Biochemist: A binder for this site on an HK97 gp10 family phage protein has to cover greasy leucines and aromatic rings while accommodating the charged and polar groups among them. Our candidate is a nanobody, numbered sequentially rather than by an antibody scheme.

The target sequence is MSIVQIDSLADAINQELSLYSASVTKKTKSNVDKVSKEVDEEIKKHITFKQPTGKYVKAFRINNSYEGPFTKRKTWHVKSPYYRLTHLLEKGHALAGGGRTKAYPHIKYGEDLAKKRMEQLTKEAVQGD

The starting nanobody is QVQLVESGGGSVQAGGSLRLSCAASGSTFSILMMGWFRQAPGKEREGVAALTRLIGMTYYADSVKGRFTVSLDNAKNTVYLQMNSLKPEDTALYYCAALVDISDDPDTPVYLHYWGQGTQVTVSA

Backbone model:
């Protein structure tokens, strides 16, 4: 796992929400921007391995992957060449001579936060303030 | 392809020190980890120390923590193992190893392992 998607809900749900308010659409898109930053910070919080140079964290990126009339998606990822480390760090690896490198889950916490926060903030946007 | 050549083995009295070197050549840019394994007569091969090339993160076996230090010279593609406070139970054939990812797909790594021929370390009482 090398990426985290931050998505403003399924298209069918967003289409229904847009029939009721352009304000809800605007809020849900703004929430994608907000949560994408929260994901980046949450992943950084869960880094427990030592980083002598900080190059791995400096390689974190957030891209605008899609924006349509009713929906928005941002993607958190690790840029080249450091993305090759994500699986090794997240899951560990069986050593050819025996044993296994320790796993350091960090990206999973960002994924879990994205799901939880988008659900929460979408409910708030639909209910109004 | 990656080739690994170890050096620096030898005999030393207990409490002494040795420094092993492993020079990598070939397609070294694809190396993710380099490290050291050892095998004593009648025992299974065990991991000793390793590091990630791109970020310098280190791993140590419990039996060597505080005594051994792994390091990398990126300019020379050479990994070192500084072995201090050596004990007779450290006697073994020491191998350098490299982990390479040949995949273009970030979600599906394909790992290959490369080994050196080994260098003997003998610690006498």
């Amino acid at each position: 796992m090398s990426i985290v998607q931050i998505d403003s809900l399924a298209d069918a749900i967003n289409q229904e929400l847009s029939l009721y308010s352009a304000s809800v659409t605007k809020k849900t898109k703004s929430n994608v921007d907000k949560v994408s930053k929260e994901v980046d910070e949450e992943i950084k919080k869960h880094i427990t391995f030592k980083q002598p140079t900080g190059k791995y964290v400096k390689a974190f990126r957030i891209n605008n992957s899609y924006e349509g009339p009713f929906t928005k998606r941002k993607t958190w990822h690790v840029k080249s060449p450091y993305y090759r480390l994500t699986h090794l760090l997240e899951k560990g690896h069986a050593l050819a001579g025996g044993g296994r490198t320790k796993a350091y889950p960090h990206i999973k916490y960002g994924e879990d936060l994205a799901k939880k926060r988008m659900e929460q903030l979408t409910k708030e946007a639909v209910q109004g303030d | 392809q990656v080739q690994l050549v170890e050096s620096g083995g030898g005999s030393v009295q207990a409490g002494g020190s040795l420094r092993l070197s492993c020079a990598a050549s070939g397609s070294t840019f694809s190396i993710l980890m380099m490290g050291w394994f050892r095998q004593a007569p009648g025992k299974e091969r065990e991991g000793v120390a390793a590091l990630t090339r791109l970020i310098g993160m280190t791993y140590y076996a419990d039996s060597v923590k505080g005594r051994f230090t792994v390091s990398l010279d990126n300019a020379k593609n050479t990994v070192y193992l500084q072995m201090n406070s050596l004990k007779p139970e450290d006697t073994a054939l020491y191998y350098c190893a490299a982990l390479v990812d040949i995949s273009d797909d970030p979600d599906t790594p394909v790992y290959l392992h490369y080994w050196g021929q080994g260098t003997q370390v003998t610690v006498s009482a």

How are mutants judged?

Structural biologist: Each effect comes from a model's assessment of the interface, so structures and outcomes alike are computed, not measured. Every mutant is built on and compared with the baseline, the best design so far, and only an improvement carries forward.

Biochemist: Does the L32N, L54W mutant hold the target more tightly?

Structural biologist: Seemingly not; its predicted grip loosens. Binder Leu32 in CDR1 rests against target Arg84, and Leu54 in CDR2 against target Tyr82 and Leu85. The mutant cannot be placed reliably, so its contacts are unknown, but a polar amide and a bulky indole may fit these helical residues poorly.

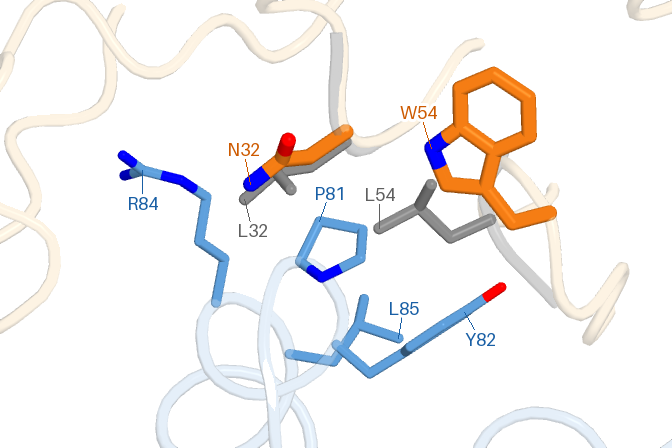
L32N and L54W are overlaid on the earlier pose near target Tyr82, Arg84 and Leu85, with old side chains gray, new ones orange and target residues blue. These views use one predicted model apiece and draw its polar contacts as dashes; the text follows the consensus of the predictions, so the two can differ.

Biochemist: True or false: M57L with P109Y would outperform the baseline.

Structural biologist: True, it is predicted to bind better and becomes the baseline. Binder Leu57 keeps methionine's contacts with target Phe49 and Tyr104 but loses Leu89, while Tyr109 meets target His87 as proline does. Binder Tyr59 gains target Lys102, and binder Asp107 loses a hydrogen bond to the target's Ser2 backbone. The less flexible leucine may suit its aromatic neighbours, but neither change is isolated.

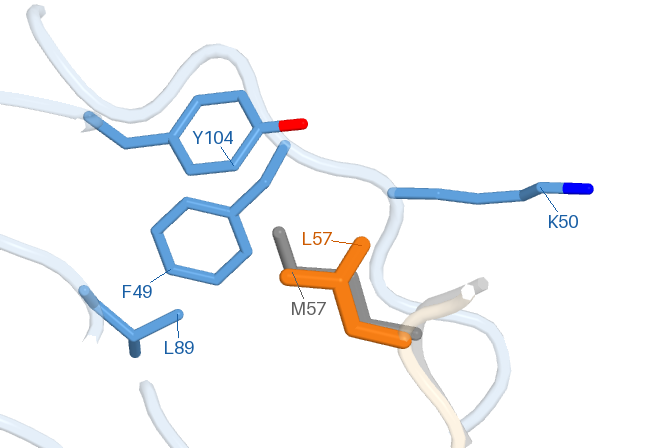
M57L is shown with target Phe49, Lys50, Leu89 and Tyr104.

Biochemist: Do Y109S and H113F undermine what the baseline does well?

Structural biologist: Yes, predicted binding suffers. In CDR3, Tyr109 leans on target His87, while His113 hydrogen-bonds to target His93 and touches Ala96. The new arrangement is uncertain, but serine offers less surface and phenylalanine cannot make that bond.

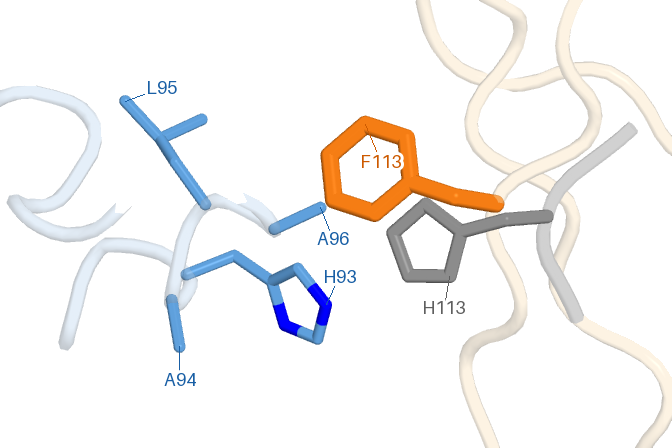
H113F is shown with target His93 through Ala96.

Biochemist: Are L32P, Y59W, L99Y and D107S likely to hurt the interaction?

Structural biologist: Yes, probably badly, and no dependable complex emerges. Binder Leu32 now touches target Arg84, Leu85 and Leu88; Tyr59 covers target Thr101, Lys102 and Tyr104; Leu99 meets target His93; and Asp107 hydrogen-bonds to target Ser2. Proline could distort CDR1, the larger rings could crowd, and serine may fall short.

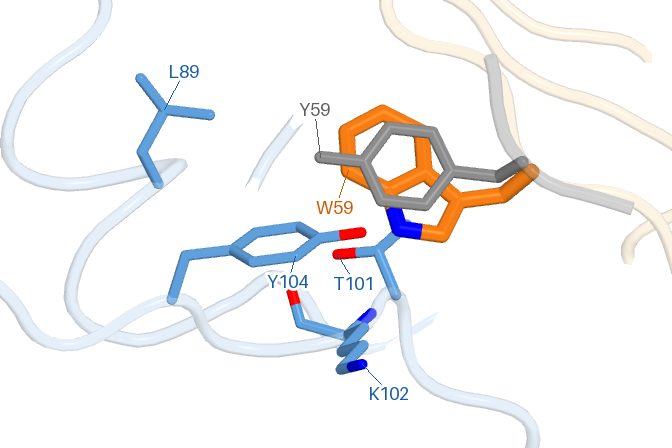
Y59W is shown with target Thr101, Lys102 and Tyr104.

Biochemist: Does the M33V, Y109P mutant hold on more tightly?

Structural biologist: Seemingly not; its modelled grip weakens. Met33 in CDR1 reaches target Leu88 and Thr101, whereas the shorter valine only grazes Leu88. Binder Pro109 still meets target His87, and binder Asp104 gains a salt bridge to target Arg84. Lost packing may outweigh that gain here.

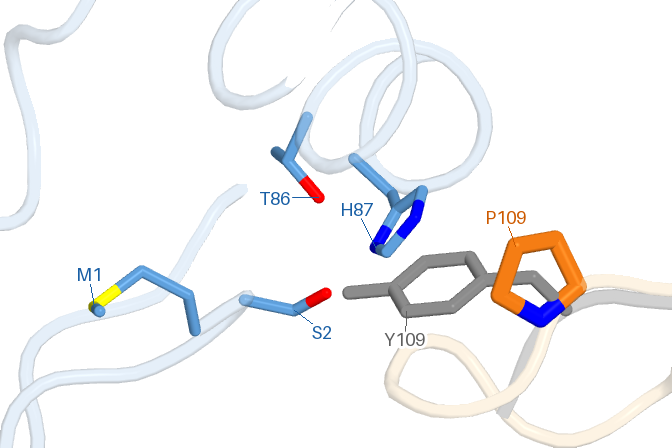
Y109P is shown with target Ser2, Thr86 and His87.

Biochemist: True or false: D101Q, D105W, Y109Q and Y111N together would beat the baseline.

Structural biologist: False, they are predicted to fall far short, with no settled placement. In CDR3, Asp101 forms a salt bridge with target Arg84, Asp105 skims target Tyr83, and both tyrosines lie against target His87, with Tyr111 also reaching target His93. Losing that charge pair and two rings plausibly unseats the loop.

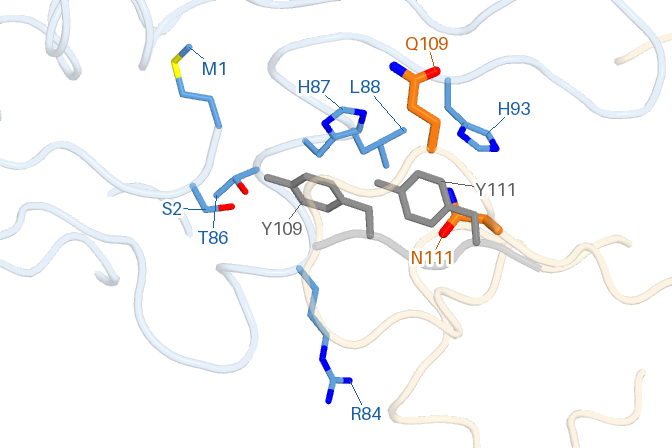
Y111N and Y109Q are shown with target His87, Leu88 and His93.

Biochemist: Do L32M and D101R undermine the baseline?

Structural biologist: Yes, severely, in the prediction. Binder Leu32 and Asp101 both engage target Arg84. The new contacts are unresolved, but while methionine stays greasy, arginine puts a positive charge where a negative one pairs with the target, so repulsion is plausible.

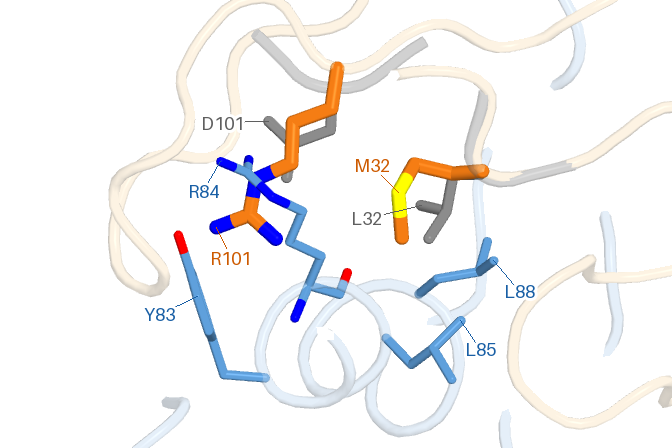
L32M and D101R are overlaid on the earlier pose near target Arg84, Leu85 and Leu88.

Biochemist: Is L99N with Y111R likely to hurt?

Structural biologist: Yes, a large loss is expected. Binder Leu99 and Tyr111 both sit against target His93, and the tyrosine also meets His87. The mutant's position is unclear, but these histidines may prefer hydrocarbon and ring surfaces to an amide and a cation.

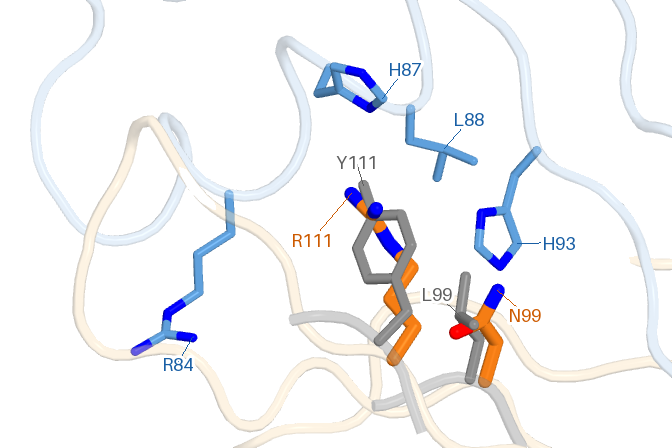
Y111R and L99N are shown with target His87, Leu88 and His93.

Biochemist: Does the I55L, S103D mutant grip more firmly?

Structural biologist: Seemingly not; its predicted hold is far weaker. Ile55 in CDR2 nestles against target Tyr82 and Leu85, and the backbone of Ser103 in CDR3 hydrogen-bonds to target Arg84. Both contacts could in principle survive, and without a trustworthy structure the loss stays unexplained.

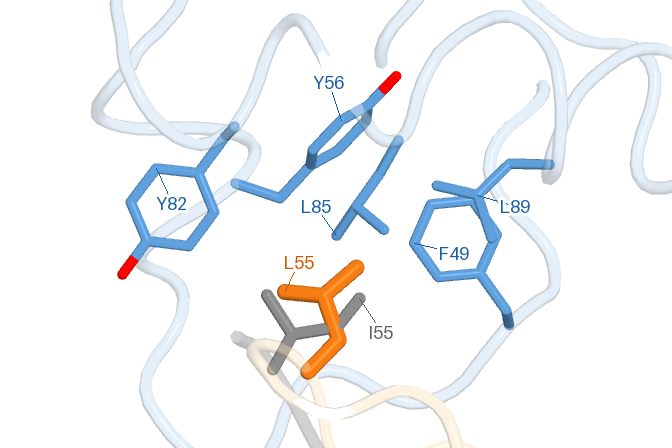
I55L is shown with target Phe49, Tyr82 and Leu85.

Biochemist: True or false: Y59R with Y111K would outperform the baseline.

Structural biologist: False, it should greatly underperform, and its docking is doubtful. Binder Tyr59 lies along target Thr101, Lys102 and Tyr104, and Tyr111 against target His87 and His93. Flexible cations lack those flat faces and may be repelled by target Lys102 and Arg84.

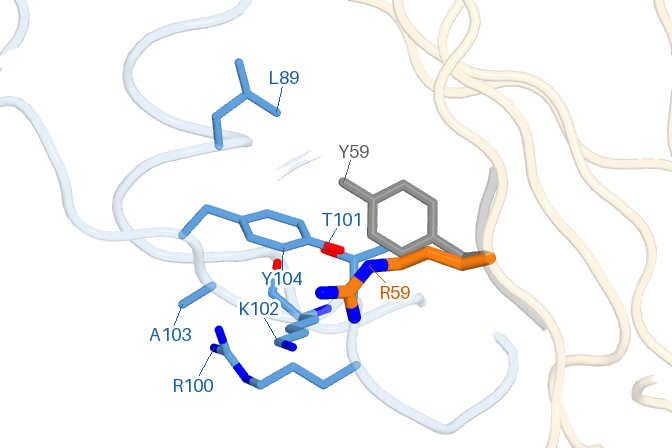
Y59R is overlaid on the earlier pose near target Thr101, Lys102 and Tyr104.

Biochemist: Do T52S and Y59S erode what already works?

Structural biologist: Yes, computed binding drops sharply. In CDR2, Thr52 touches target Leu85, and Tyr59 covers the target loop around Lys102. No clear binding mode remains, perhaps because shedding a methyl group and a ring leaves the interface underfilled.

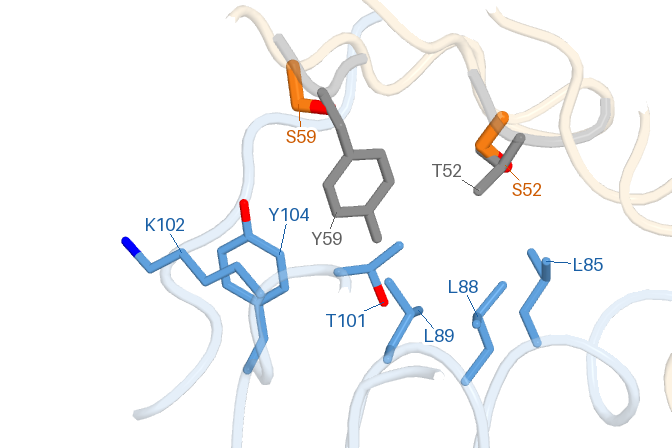
Y59S and T52S are shown with target Leu85, Lys102 and Tyr104.

Biochemist: Would I55R with Y59L harm the interaction?

Structural biologist: Yes, it is expected to do great harm, leaving the geometry uncertain. Arginine brings charge to where binder Ile55 meets target Tyr82 and Leu85, and burying it is probably costly. Leucine may also cover the target loop less well than binder Tyr59.

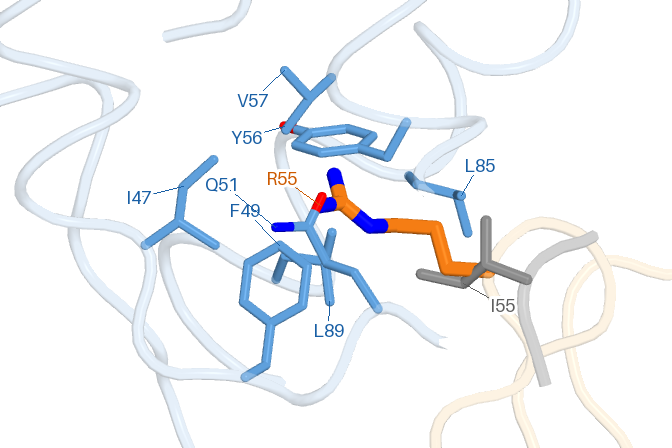
I55R is overlaid on the earlier pose near target Phe49, Leu85 and Leu89.

Biochemist: Does the D101S, H113R mutant hold tighter?

Structural biologist: Seemingly not; its modelled grip loosens greatly. Serine cannot replace binder Asp101's salt bridge to target Arg84, and arginine may be too long to mimic binder His113 against target His93 and Ala96. There is no reliable structure to check either idea against.

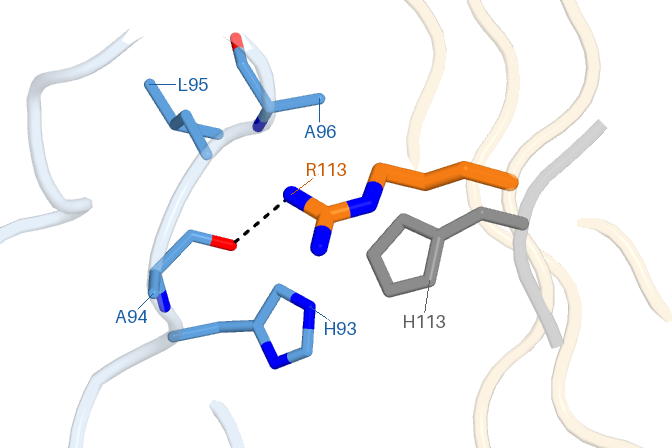
H113R is shown with target His93 through Ala96.

Biochemist: True or false: M33V, T52F, Y59E and Y109P would outperform the baseline.

Structural biologist: True, by prediction, and all four carry forward. Binder Phe52 trades threonine's contact with target Leu85 for Leu88 and Leu89, a greasy surface suited to a ring. Binder Glu59 gives up target Thr101 and Lys102 but stays against Tyr104 and hydrogen-bonds to it. Binder Val33 again only grazes target Leu88, and Pro109 keeps target His87.

Elsewhere, binder Asp104 pairs with target Arg84, and binder Asp107 and Tyr111 hydrogen-bond to the target backbone at Ser2 and Leu88, respectively. Binder Leu57 loses target Tyr104, and framework Trp115 loses target Ala96. Since M33V with Y109P fares worse alone, the benefit appears to come from adding T52F and Y59E, whose shares cannot be separated.

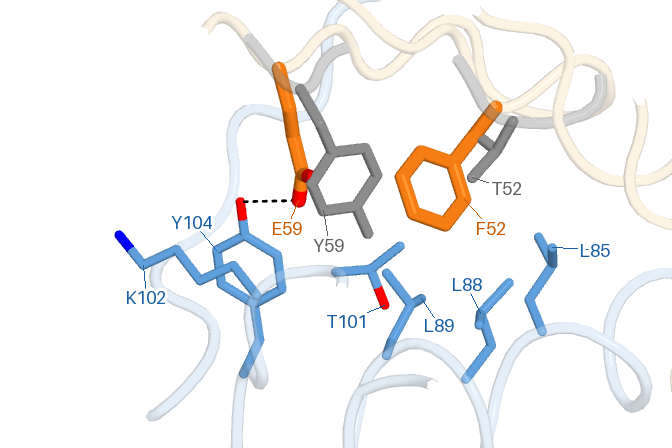
Y59E and T52F are shown with target Leu88, Leu89 and Tyr104.

Biochemist: Do L57R and Y111N undermine this baseline?

Structural biologist: Yes, predicted binding falls steeply, with no convincing fit. Binder Leu57 rests on target Phe49 and Lys50, where arginine could meet repulsion. Asparagine is probably too small to replace binder Tyr111, which spans target His87, Leu88 and His93 and bonds to the Leu88 backbone.

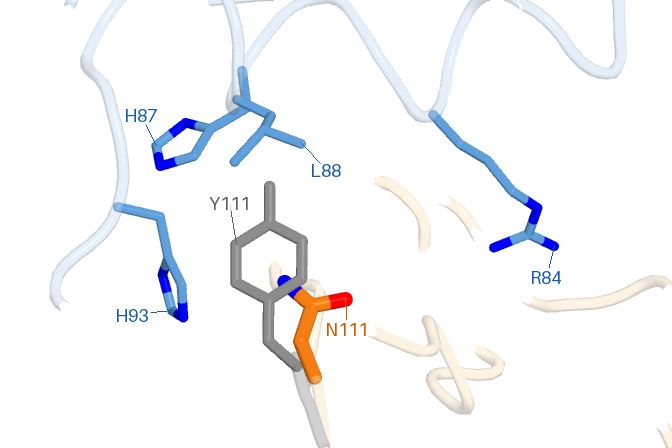
Y111N is overlaid on the earlier pose near target His87, Leu88 and His93.

Biochemist: Are F52A, L57V, E59Y and H113Y likely to hurt?

Structural biologist: Yes, probably a great deal, and the mutant's orientation is unresolved. Alanine removes the ring covering target Leu88 and Leu89, and valine shortens the reach toward target Phe49. The tyrosines replace hydrogen-bond partners of target Tyr104 and His93. Binder Tyr59 serves in earlier baselines, so any harm from it would depend on context.

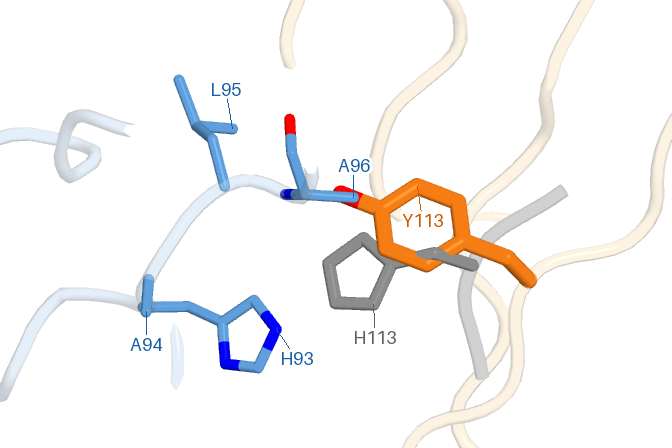
H113Y is shown with target His93 through Ala96.

Biochemist: Does the G56Y, H113I mutant hold on more tightly?

Structural biologist: Seemingly yes; its predicted grip improves, making it the baseline. Binder Tyr56 only brushes target Pro52, as glycine does, and neighbouring Thr53. Binder Ile113 gives up histidine's contacts with target His93 and Ala96, including the hydrogen bond, to sit against Leu95.

Binder Leu32, Val33 and Phe52 gain target Leu88, Leu95 and His93, respectively. Binder Leu99 leaves target His93, and binder Asp107 and Tyr111 lose their bonds to the target backbone. Better burial of the target leucines may explain the gain, though neither change is tested alone.

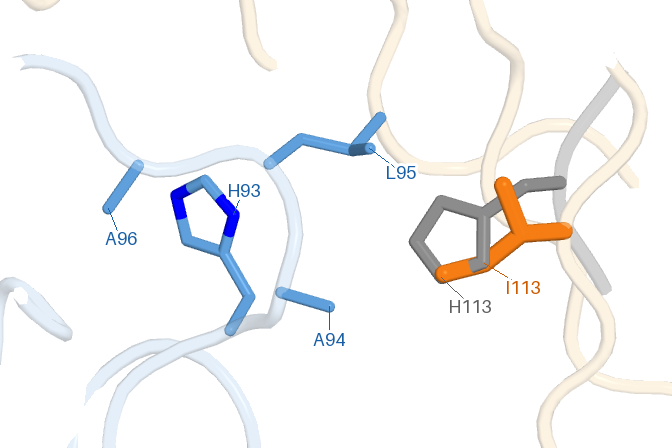
H113I is shown with target His93 through Ala96.

Biochemist: Which design is best overall?

Structural biologist: This one, carrying M33V, T52F, G56Y, M57L, Y59E and H113I. It is predicted to bind far better than the start, with moderate confidence in its interface.

Its sequence is QVQLVESGGGSVQAGGSLRLSCAASGSTFSILVMGWFRQAPGKEREGVAALFRLIYLTEYADSVKGRFTVSLDNAKNTVYLQMNSLKPEDTALYYCAALVDISDDPDTPVYLIYWGQGTQVTVSA

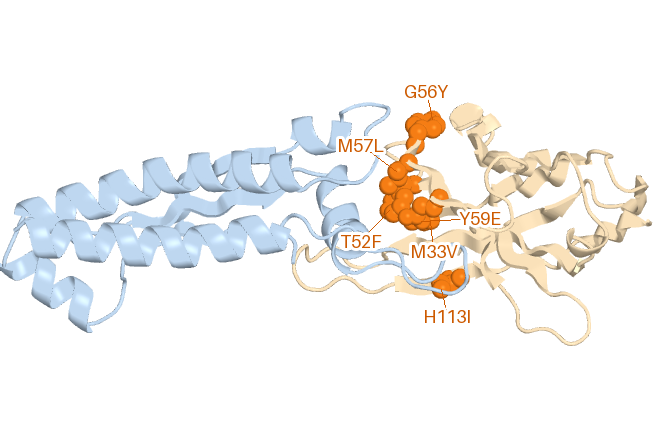
The final complex shows the target in pale blue and the binder in pale orange, with side chains that differ from the start as orange spheres.

Biochemist: What does this target want from a binder?

Structural biologist: The predictions favor broad hydrophobic cover. Aliphatic binder residues Leu32, Leu54 and Ile55 surround target Leu85, and Leu57 meets target Phe49. The binder's Phe52 and Tyr111 lay rings against target Leu88 and its neighbours, while binder Val33, Phe37, Ala97, Leu99 and Ile113 gather around target Leu95. They also favor acids at the polar spots: binder Asp101 and Asp104 for target Arg84, and binder Glu59 for hydrogen bonds to target His93 and Tyr104.

They disfavor adding arginine or lysine at the interface, removing binder Asp101's charge or Tyr111's ring, and putting phenylalanine or tyrosine at binder position 113. Because every mutant combines changes, these single-position preferences remain inferences.